The chemical problem here was a surface of mixed character. Greasy side chains and broad tryptophan rings sat beside acids, bases and polar groups, so a binder had to bury oil against oil without stranding a charge. The target was a bacterial squalene cyclase, or perhaps one domain of it; such enzymes fold linear squalene into ringed triterpenes. The binder was a 74-residue helical minibinder.

Every structure and ranking below was computed, and no binding measurement supports any of them.

Target sequence: MTDCGSVIDWLLDSDPSIRWQVKRDLLDAQESEWRVERAKVETEGWGARLLSYQDEDGQWAGGSFVPADFEPREWKERGQPWTATCFSLTQLRELGLDPASDRAARTVELIGANSRWDEGGQPYWEGEIEECINGRTVADGAYFGVDVSPIVARLIDER
Starting binder sequence: MNKEEILEAVFEEAREEIRNNPNHRKAARLFKFILLKLGPFGDDDIFPPEELHEEYSDLFDDFLDDILEELESS

Modelled complex:
């Protein structure tokens, strides 16, 4: 506990996304206390910065998994960019963007309308071919309140 | 110690805490929050994480795979 207390103080001196989750999950703080901090995820720090990169169609970098301006030579030189929609949505979940917020609801609605997987071209919330990508997509969809039954069915069929 | 060595030490400390903590849920949450603080948002640079990914991609990929496998296996 003493060592955890030191690390906990270090974590509390950080972004709102870390503070609200530490208060809720590690300190068992009252809901009113950590909700104040959680609300800051959309408007301050890392969450606000990530949301500032979201396009009008709800996507990031113009693509579901591969950015719209994908250049294989550039990726070999600089590494794979983690900038597209599926990675950004996972990061919003990790930061704890409130799934009940108007921004979250609009985001998942726009992604469903506009985002398509490169393999097969199917709508985002119908899932990808890759099992690992679909596992992420189920977790993100469940967090944001999307019906992920089509993806779960695909994962069961791929056993 | 460079950034990669710091990350490896923090990951190992967190894995040890999870291994030894009788409350596995709180230990796993502690590990997650350490990764969030030290991850792509760890300096003043703004998302996306492609610059950080170049230096630490294997560590992040291994962590993401571990978490995704645990979620899919549950």
């Amino acid at each position: 506990m003493t060592d955890c207390g030191s690390v906990i103080d270090w974590l509390l001196d950080s972004d709102p996304s870390i503070r609200w989750q530490v208060k809720r999950d590690l300190l068992d703080a009252q809901e009113s206390e950590w909700r104040v901090e959680r609300a800051k995820v959309e408007t301050e720090g890392w969450g606000a910065r990530l949301l500032s990169y979201q396009d009008e169609d709800g996507q990031w970098a113009g693509g579901s998994f591969v950015p719209a301006d994908f250049e294989p030579r550039e990726w070999k030189e600089r590494g794979q960019p983690w900038t597209a929609t599926c990675f950004s949505l996972t990061q919003l979940r990790e930061l704890g963007l409130d799934p009940a917020s108007d921004r979250a609801a609009r985001t998942v609605e726009l992604i469903g309308a506009n985002s398509r997987w490169d393999e097969g071209g199917q709508p985002y919330w119908e899932g990808e071919i890759e099992e690992c990508i679909n596992g992420r997509t189920v977790a993100d969809g469940a967090y944001f309140g999307v019906d992920v039954s089509p993806i779960v069915a695909r994962l069961i069929d791929e056993r | 110690m460079n950034k990669e060595e710091i990350l490896e030490a923090v990951f190992e400390e967190a894995r040890e805490e999870i291994r030894n903590n009788p409350n596995h849920r709180k230990a796993a949450r502690l590990f997650k929050f350490i990764l969030l603080k030290l991850g792509p948002f760890g300096d003043d640079d703004i998302f996306p994480p492609e610059e950080l990914h170049e230096e630490y991609s294997d560590l992040f990929d291994d962590f993401l795979d571990d978490i995704l496998e645990e979620l899919e296996s549950s």

In the starting model, the binder's second helix did most of the work. Its Phe33 lay among target Leu11, Gln21, Val22, Asp25 and Leu26, while Ile34 and Leu38 covered target Trp10. Around them, binder Lys26 paired with target Asp28, Arg29 with Asp25, and Lys32 with Glu94. Lys37 hydrogen-bonded to the backbone of target Trp10 and Asp13. Farther along, binder Phe41 met target Trp46, Gln91 and Leu95.

## Candidate 1: L30Y, E50M, E51R

These substitutions, one in helix 2 and two in helix 3, left the predicted ranking about level, so the starting design remained the best design so far. Leu30 had touched target Leu26; Tyr30 reached Val7 and Ile8 as well. Positions 50 and 51 had no lasting contact before or after. Meanwhile, binder Ile34 lost target Val7 and Lys37 lost Leu11, a trade that may explain the level result.

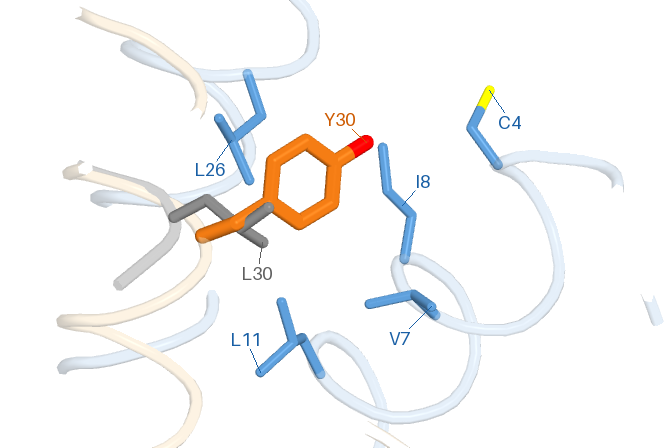
Close-up of L30Y, with the old side chain in gray, the new one in orange and target residues, including Val7, Ile8 and Leu26, in blue. Only one of the repeated predictions is pictured each time, with dashes for its possible hydrogen bonds; the text counts only contacts that most of the models share.

## Candidate 2: L36I

This single substitution in helix 2 produced no clear predicted change, and it was not carried forward. Leu36 had rested on target Ile18; Ile36 kept that contact and added Trp46. Elsewhere, binder Arg29 lost its hydrogen bond to target Gln21 but also its proximity to the like-charged Arg24. Leucine and isoleucine are similar in size and greasiness, which probably accounts for the small effect.

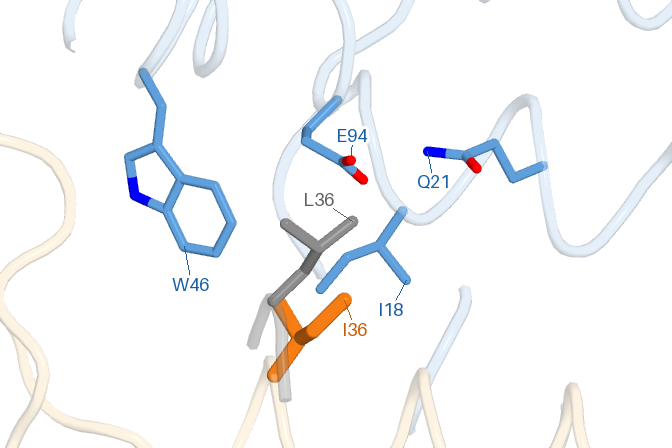
Close-up of L36I with target Ile18, Gln21, Trp46 and Glu94.

## Candidate 3: E17F, R29A

This pair, in helices 1 and 2, ranked higher, a predicted gain, and became the best design so far. Glu17 had only grazed target Cys4, whereas Phe17 settled against Ile8 and Leu26. Arg29 gave up its salt bridge with target Asp25 and its hydrogen bond to Gln21; Ala29 made only slight contact there. Binder Lys26 gained a hydrogen bond to the backbone of target Leu26. A greasy ring plausibly suited the greasy patch better than an acid, but the pair was tested together, so neither change earned separate credit.

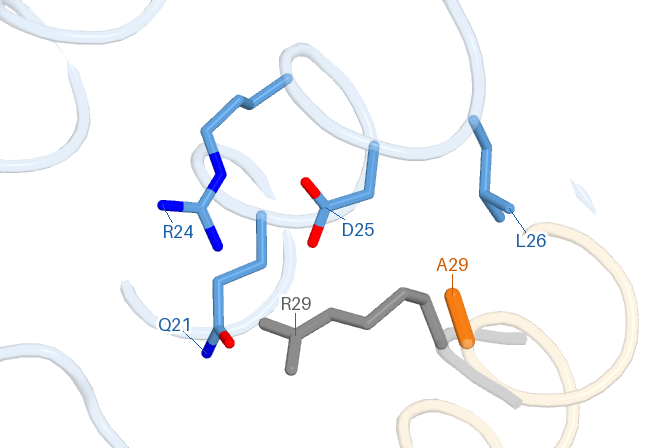
Close-up of R29A with target Gln21, Arg24, Asp25 and Leu26.

## Candidate 4: F33L, G39A, P40F, P48T

With three substitutions in helix 2 and one in the following loop, this candidate also ranked higher, and all four were kept. Leu33 held target Leu11, Gln21 and Val22 but released Asp25 and Leu26. Phe40 found target Trp46, where Pro40 had touched nothing lasting. Thr48 stayed on Trp82 as Pro48 had, and position 39 remained out of contact. Binder Leu36 lost Trp46. The new meeting of aromatic rings at position 40 may have helped, though the group hides each share.

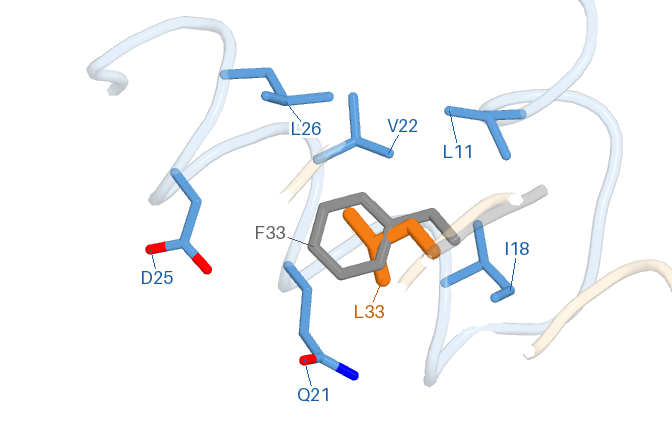
Close-up of F33L with target Leu11, Ile18, Gln21, Val22, Asp25 and Leu26.

## Candidate 5: L30Y

Made alone in helix 2, this substitution brought a large predicted loss and was dropped. Yet Tyr30 kept Leu30's contacts with target Val7 and Leu26 and added Ile8 and Leu11, while binder Leu33 gained Ile18 and Leu26. The contacts do not explain the fall; a longer contact list was evidently no guarantee of a better rank.

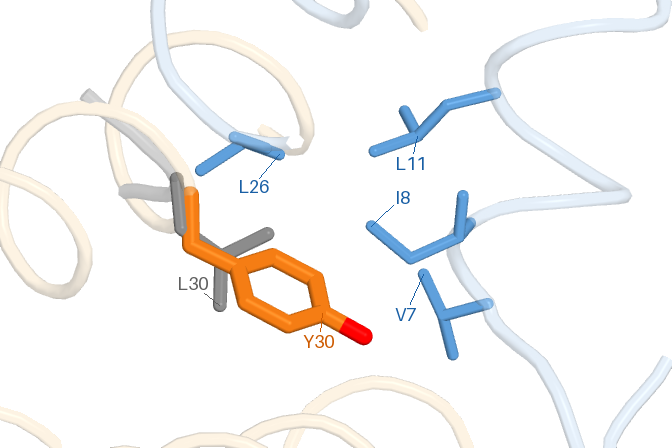
Close-up of L30Y with target Val7, Ile8, Leu11 and Leu26.

## Candidate 6: K37S, L38I

These neighbors in helix 2 left the ranking nearly unmoved, and the best design so far stood. Lys37 had hydrogen-bonded to the backbone of target Trp10 and Asp13; Ser37 lost both bonds, keeping Trp10 and adding Ile18. Ile38 covered Trp10 just as Leu38 had. Other contacts shifted both ways: binder Phe40 gained target Leu95, for example, while Glu13 lost its hydrogen bond to the backbone of Val7. Such exchanges may have offset the shorter serine's losses.

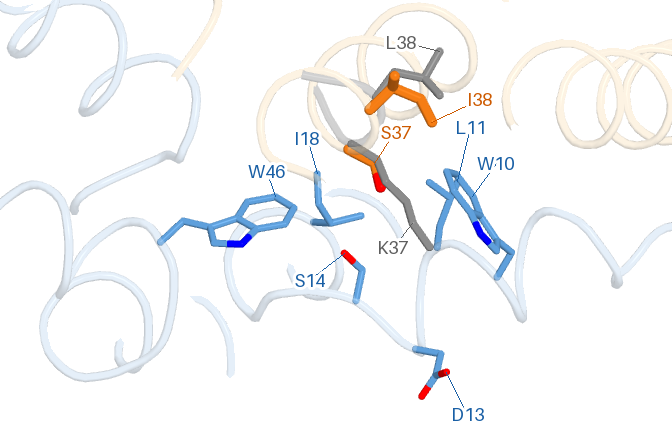
Close-up of K37S and L38I with target residues including Trp10, Asp13, Ser14 and Ile18.

## Candidate 7: E13M

This lone helix 1 substitution gave a predicted gain and was carried forward. Glu13 had touched target Ser6 and Val7 and hydrogen-bonded to the backbone of Val7. Met13 gave up that bond, kept both neighbors and added Trp10. Binder Phe17 also gained Cys4 and Val7, and Phe40 gained Leu95, although Ile34 lost Val7. An uncharged, greasy side chain probably suited Val7 and Trp10 better than an acid.

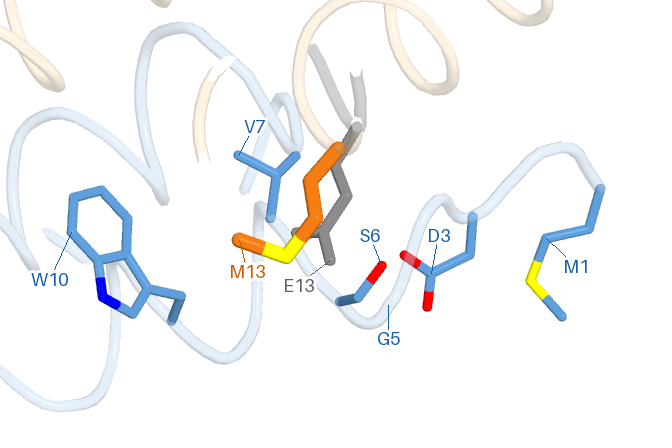
Close-up of E13M with target residues including Ser6, Val7 and Trp10.

## Candidate 8: M13L, F17K, R25Y

Two substitutions in helix 1 and one in helix 2 ranked far lower, and none was kept. Leu13 retained target Val7 but lost Ser6 and Trp10. Lys17 held none of Phe17's contacts with Cys4, Val7, Ile8 and Leu26, and binder Lys26 lost its hydrogen bond to the backbone of Leu26. Position 25 was out of contact throughout. A charged lysine was likely a poor match for that greasy patch, though the loss belongs to the group.

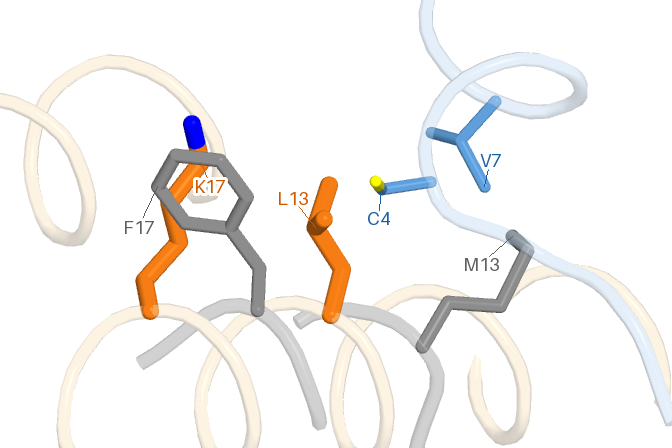
Close-up of F17K and M13L, the old binder laid onto the new pose, with target Cys4 and Val7.

## Candidate 9: F17K, K26S, F41Y

This set, spread over helices 1 and 2, also suffered a large predicted loss and was set aside. Lys17 again held none of Phe17's target contacts. Ser26 only brushed target Leu26, losing the hydrogen bond to its backbone and the salt bridge with Asp28. Tyr41 lost Trp46. Uncharged serine cannot form a salt bridge, one likely cost among several that cannot be separated.

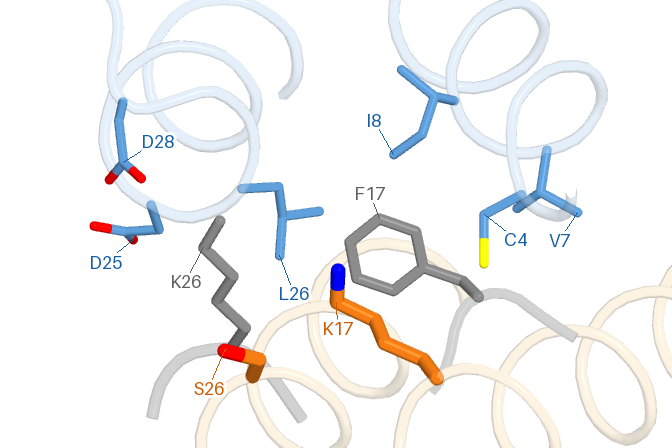
Close-up of F17K and K26S with target Cys4, Val7, Ile8, Asp25, Leu26 and Asp28.

## Candidate 10: L7I, F41A, T48E

Here the substitutions fell in helix 1, helix 2 and the loop, and the candidate ranked higher, becoming the best design so far. Position 7 touched nothing lasting either way. Ala41 retained only a trace of Phe41's contact with target Trp46. Thr48 had been idle, but Glu48 met Trp82 and formed a salt bridge with Arg136. Binder Glu51 gained a hydrogen bond to Trp82, and Leu36 gained Glu94. The new pairing of opposite charges is a plausible contributor, not an isolated cause.

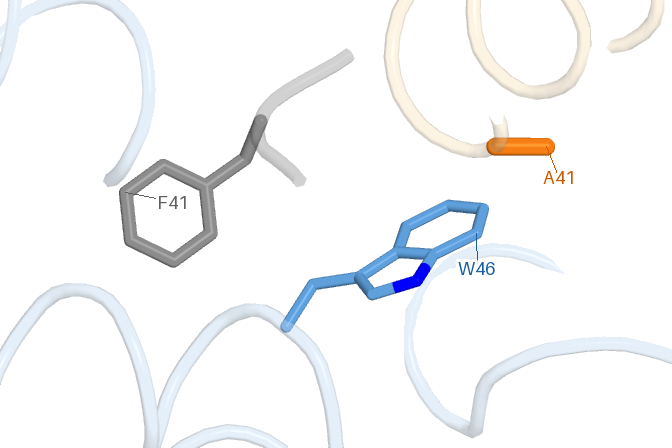
Close-up of F41A, the old binder laid onto the new pose, with target Trp46.

## Candidate 11: L30Y, E51R

This pair, in helices 2 and 3, ranked far lower and was rejected. Tyr30 kept target Val7 and Leu26 and added Ile8. Arg51, however, lost Glu51's hydrogen bond and packing at Trp82. In helix 1, binder Met13 let go of Ser6 and Trp10, and Phe17 of Val7. These scattered losses probably outweighed one added contact.

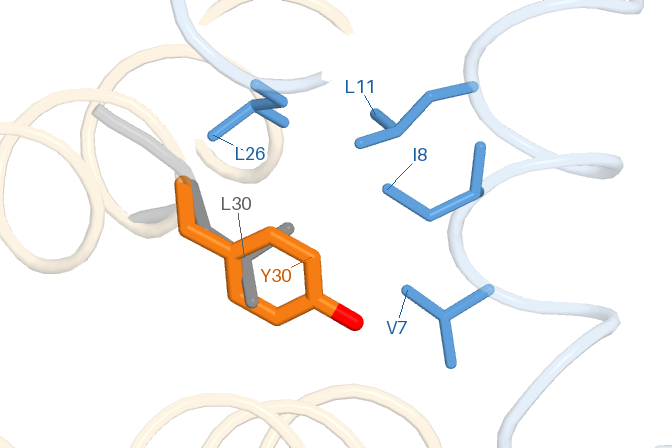
Close-up of L30Y with target Val7, Ile8, Leu11 and Leu26.

## Candidate 12: L30E, L33I, L36Y, F40Y

All four substitutions lay in helix 2, and together they caused a large predicted loss; none was kept. Before them, Leu30 touched target Val7 and Leu26, Leu33 touched Leu11, Gln21 and Val22, Leu36 touched Ile18 and Glu94, and Phe40 touched Trp46, Gln91 and Leu95. Afterward the model could not place the binder dependably, so no new contacts can be read. An acid facing Val7 and Leu26 may have contributed, but nothing isolates it.

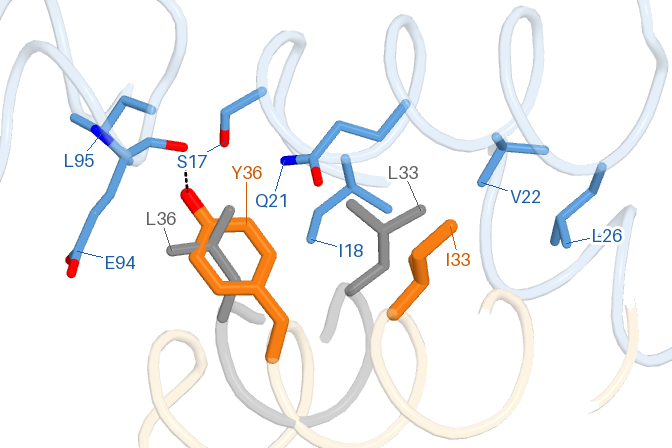
Close-up of L33I and L36Y with target residues including Ile18, Gln21, Val22 and Glu94.

## Candidate 13: F17Y, I34L, F40H, A41W

One substitution in helix 1 and three in helix 2 made little predicted difference, so the previous best stayed. Tyr17 kept target Val7 and Ile8. Leu34 kept Trp10 but exchanged Val7 for Leu11. His40 kept Trp46 and hydrogen-bonded to Gln91, losing Leu95, while Trp41 made no lasting contact. Binder Lys32 lost its hydrogen bond to Gln21. Retaining aromatic rings at 17 and 40 may have limited the damage.

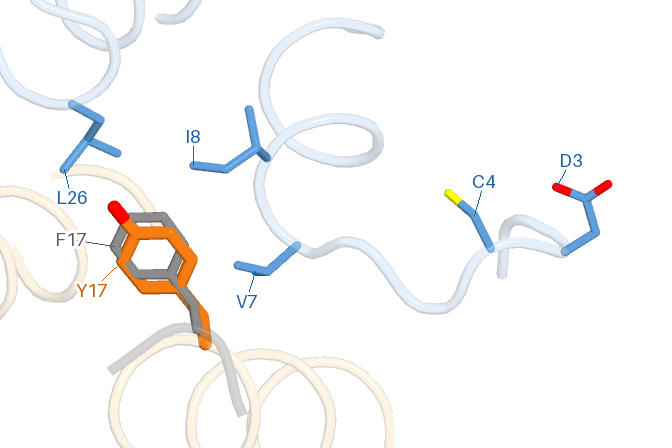
Close-up of F17Y with target Asp3, Cys4, Val7, Ile8 and Leu26.

## Candidate 14: L30Y, E50M, E51R

The trio from the first candidate, now on a different background, again ranked about level and was not adopted. The binder settled in a shifted position. Tyr30 added target Ile8, Arg51 kept Trp82 without the hydrogen bond, and Met50 reached Leu50, Phe87, Ser88 and Gln91. Binder Val10 lost Trp10, and Met13 lost Ser6 and Val7. Candidate 11 lacked only E50M and fell far, so greasy Met50 probably offset some of the cost.

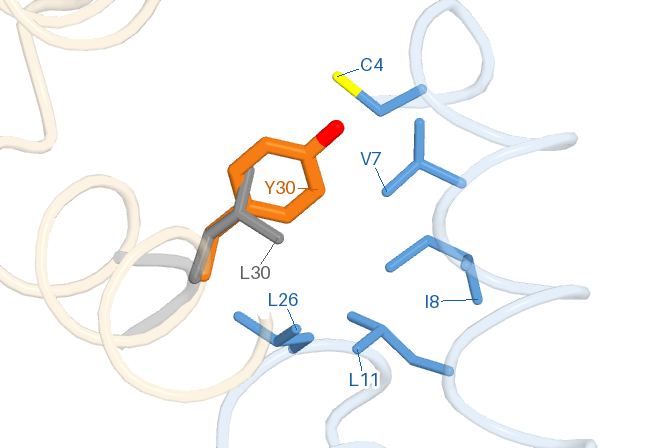
Close-up of L30Y with target Cys4, Val7, Ile8, Leu11 and Leu26.

## Candidate 15: V10E, M13E, N21I, E51R

These substitutions, in helix 1, the next loop and helix 3, ranked far lower and were discarded. Glu10 still lay on target Trp10. Glu13 kept Val7 and hydrogen-bonded to Ser6, but lost Trp10. Position 21 stayed out of contact, and Arg51 lost Trp82. Binder Glu50 gained a salt bridge with Arg136, evidently not enough to compensate. Placing acids in a greasy area was a likely burden, though the causes remain mixed.

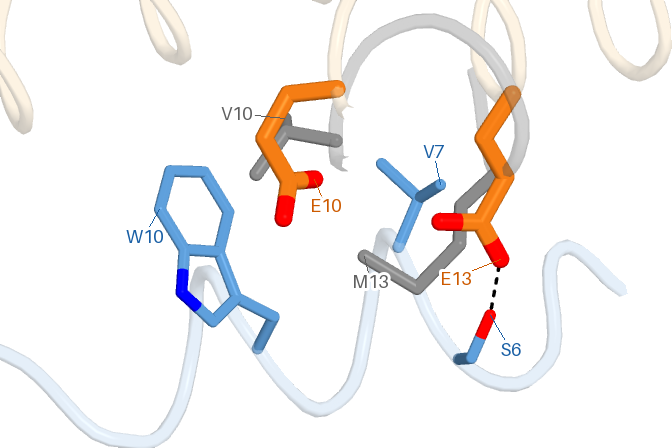
Close-up of M13E and V10E with target Ser6, Val7 and Trp10.

## Candidate 16: F17E, N21L, F40I, E51S

Spread from helix 1 to helix 3, this group took another large predicted loss, and the best design so far was retained. Glu17 kept target Val7 but lost Ile8. Ile40 held Trp46 without Gln91 or Leu95, and Ser51 merely skimmed Trp82. Position 21 again made no lasting contact, and binder Met13 lost Trp10. Smaller or charged replacements probably covered the greasy and aromatic surface less well.

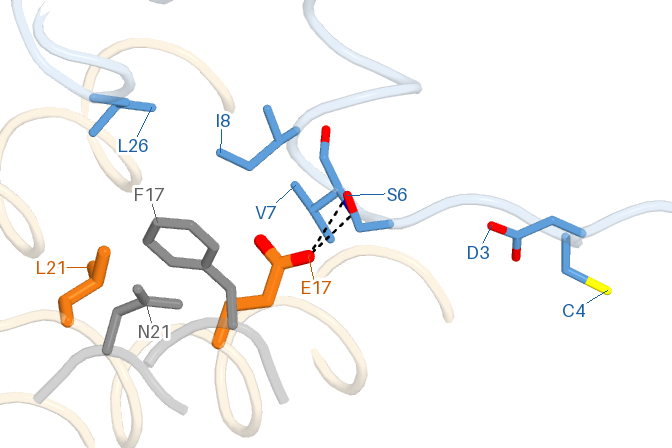
Close-up of F17E and N21L with target residues including Cys4, Val7, Ile8 and Leu26.

## What this target wants from a binder

The overall best was candidate 10, which ranked far higher than the starting design.

Final binder sequence: MNKEEIIEAVFEMAREFIRNNPNHRKAAALFKLILLKLAFAGDDDIFEPEELHEEYSDLFDDFLDDILEELESS

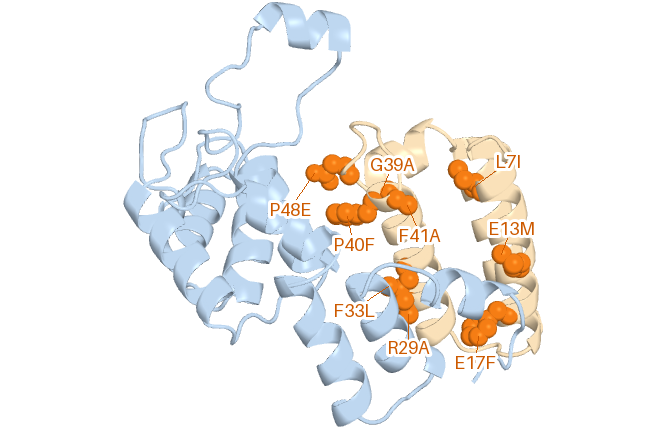
The whole final complex, with the target in pale blue, the binder in pale orange and the side chains that differ from the start as orange spheres.

The predictions favored a greasy face on the binder's first two helices. Methionine at 13 had the clearest support, having gained alone against target Val7 and Trp10. At 17, an aromatic ring suited Val7 and Ile8; lysine and glutamate appeared only in groups that lost. Leucine served best at 30: tyrosine alone fell far, and its results in company varied. Greasy side chains also suited 33, 34, 36 and 38, where some leucine–isoleucine swaps changed little. At 40, phenylalanine covered Trp46, and histidine was tolerated within a group.

Charge paid where it had a partner. Lys26 met target Asp28, Glu48 met Arg136, and Glu51 bonded to Trp82, though grouped substitutions leave their individual worth uncertain. Not every polar contact seemed essential: the design improved while losing Arg29's salt bridge, and Lys37's hydrogen bonds went without a clear penalty. The predictions advised against charges facing the Val7 patch, and against judging a substitution by its number of contacts alone.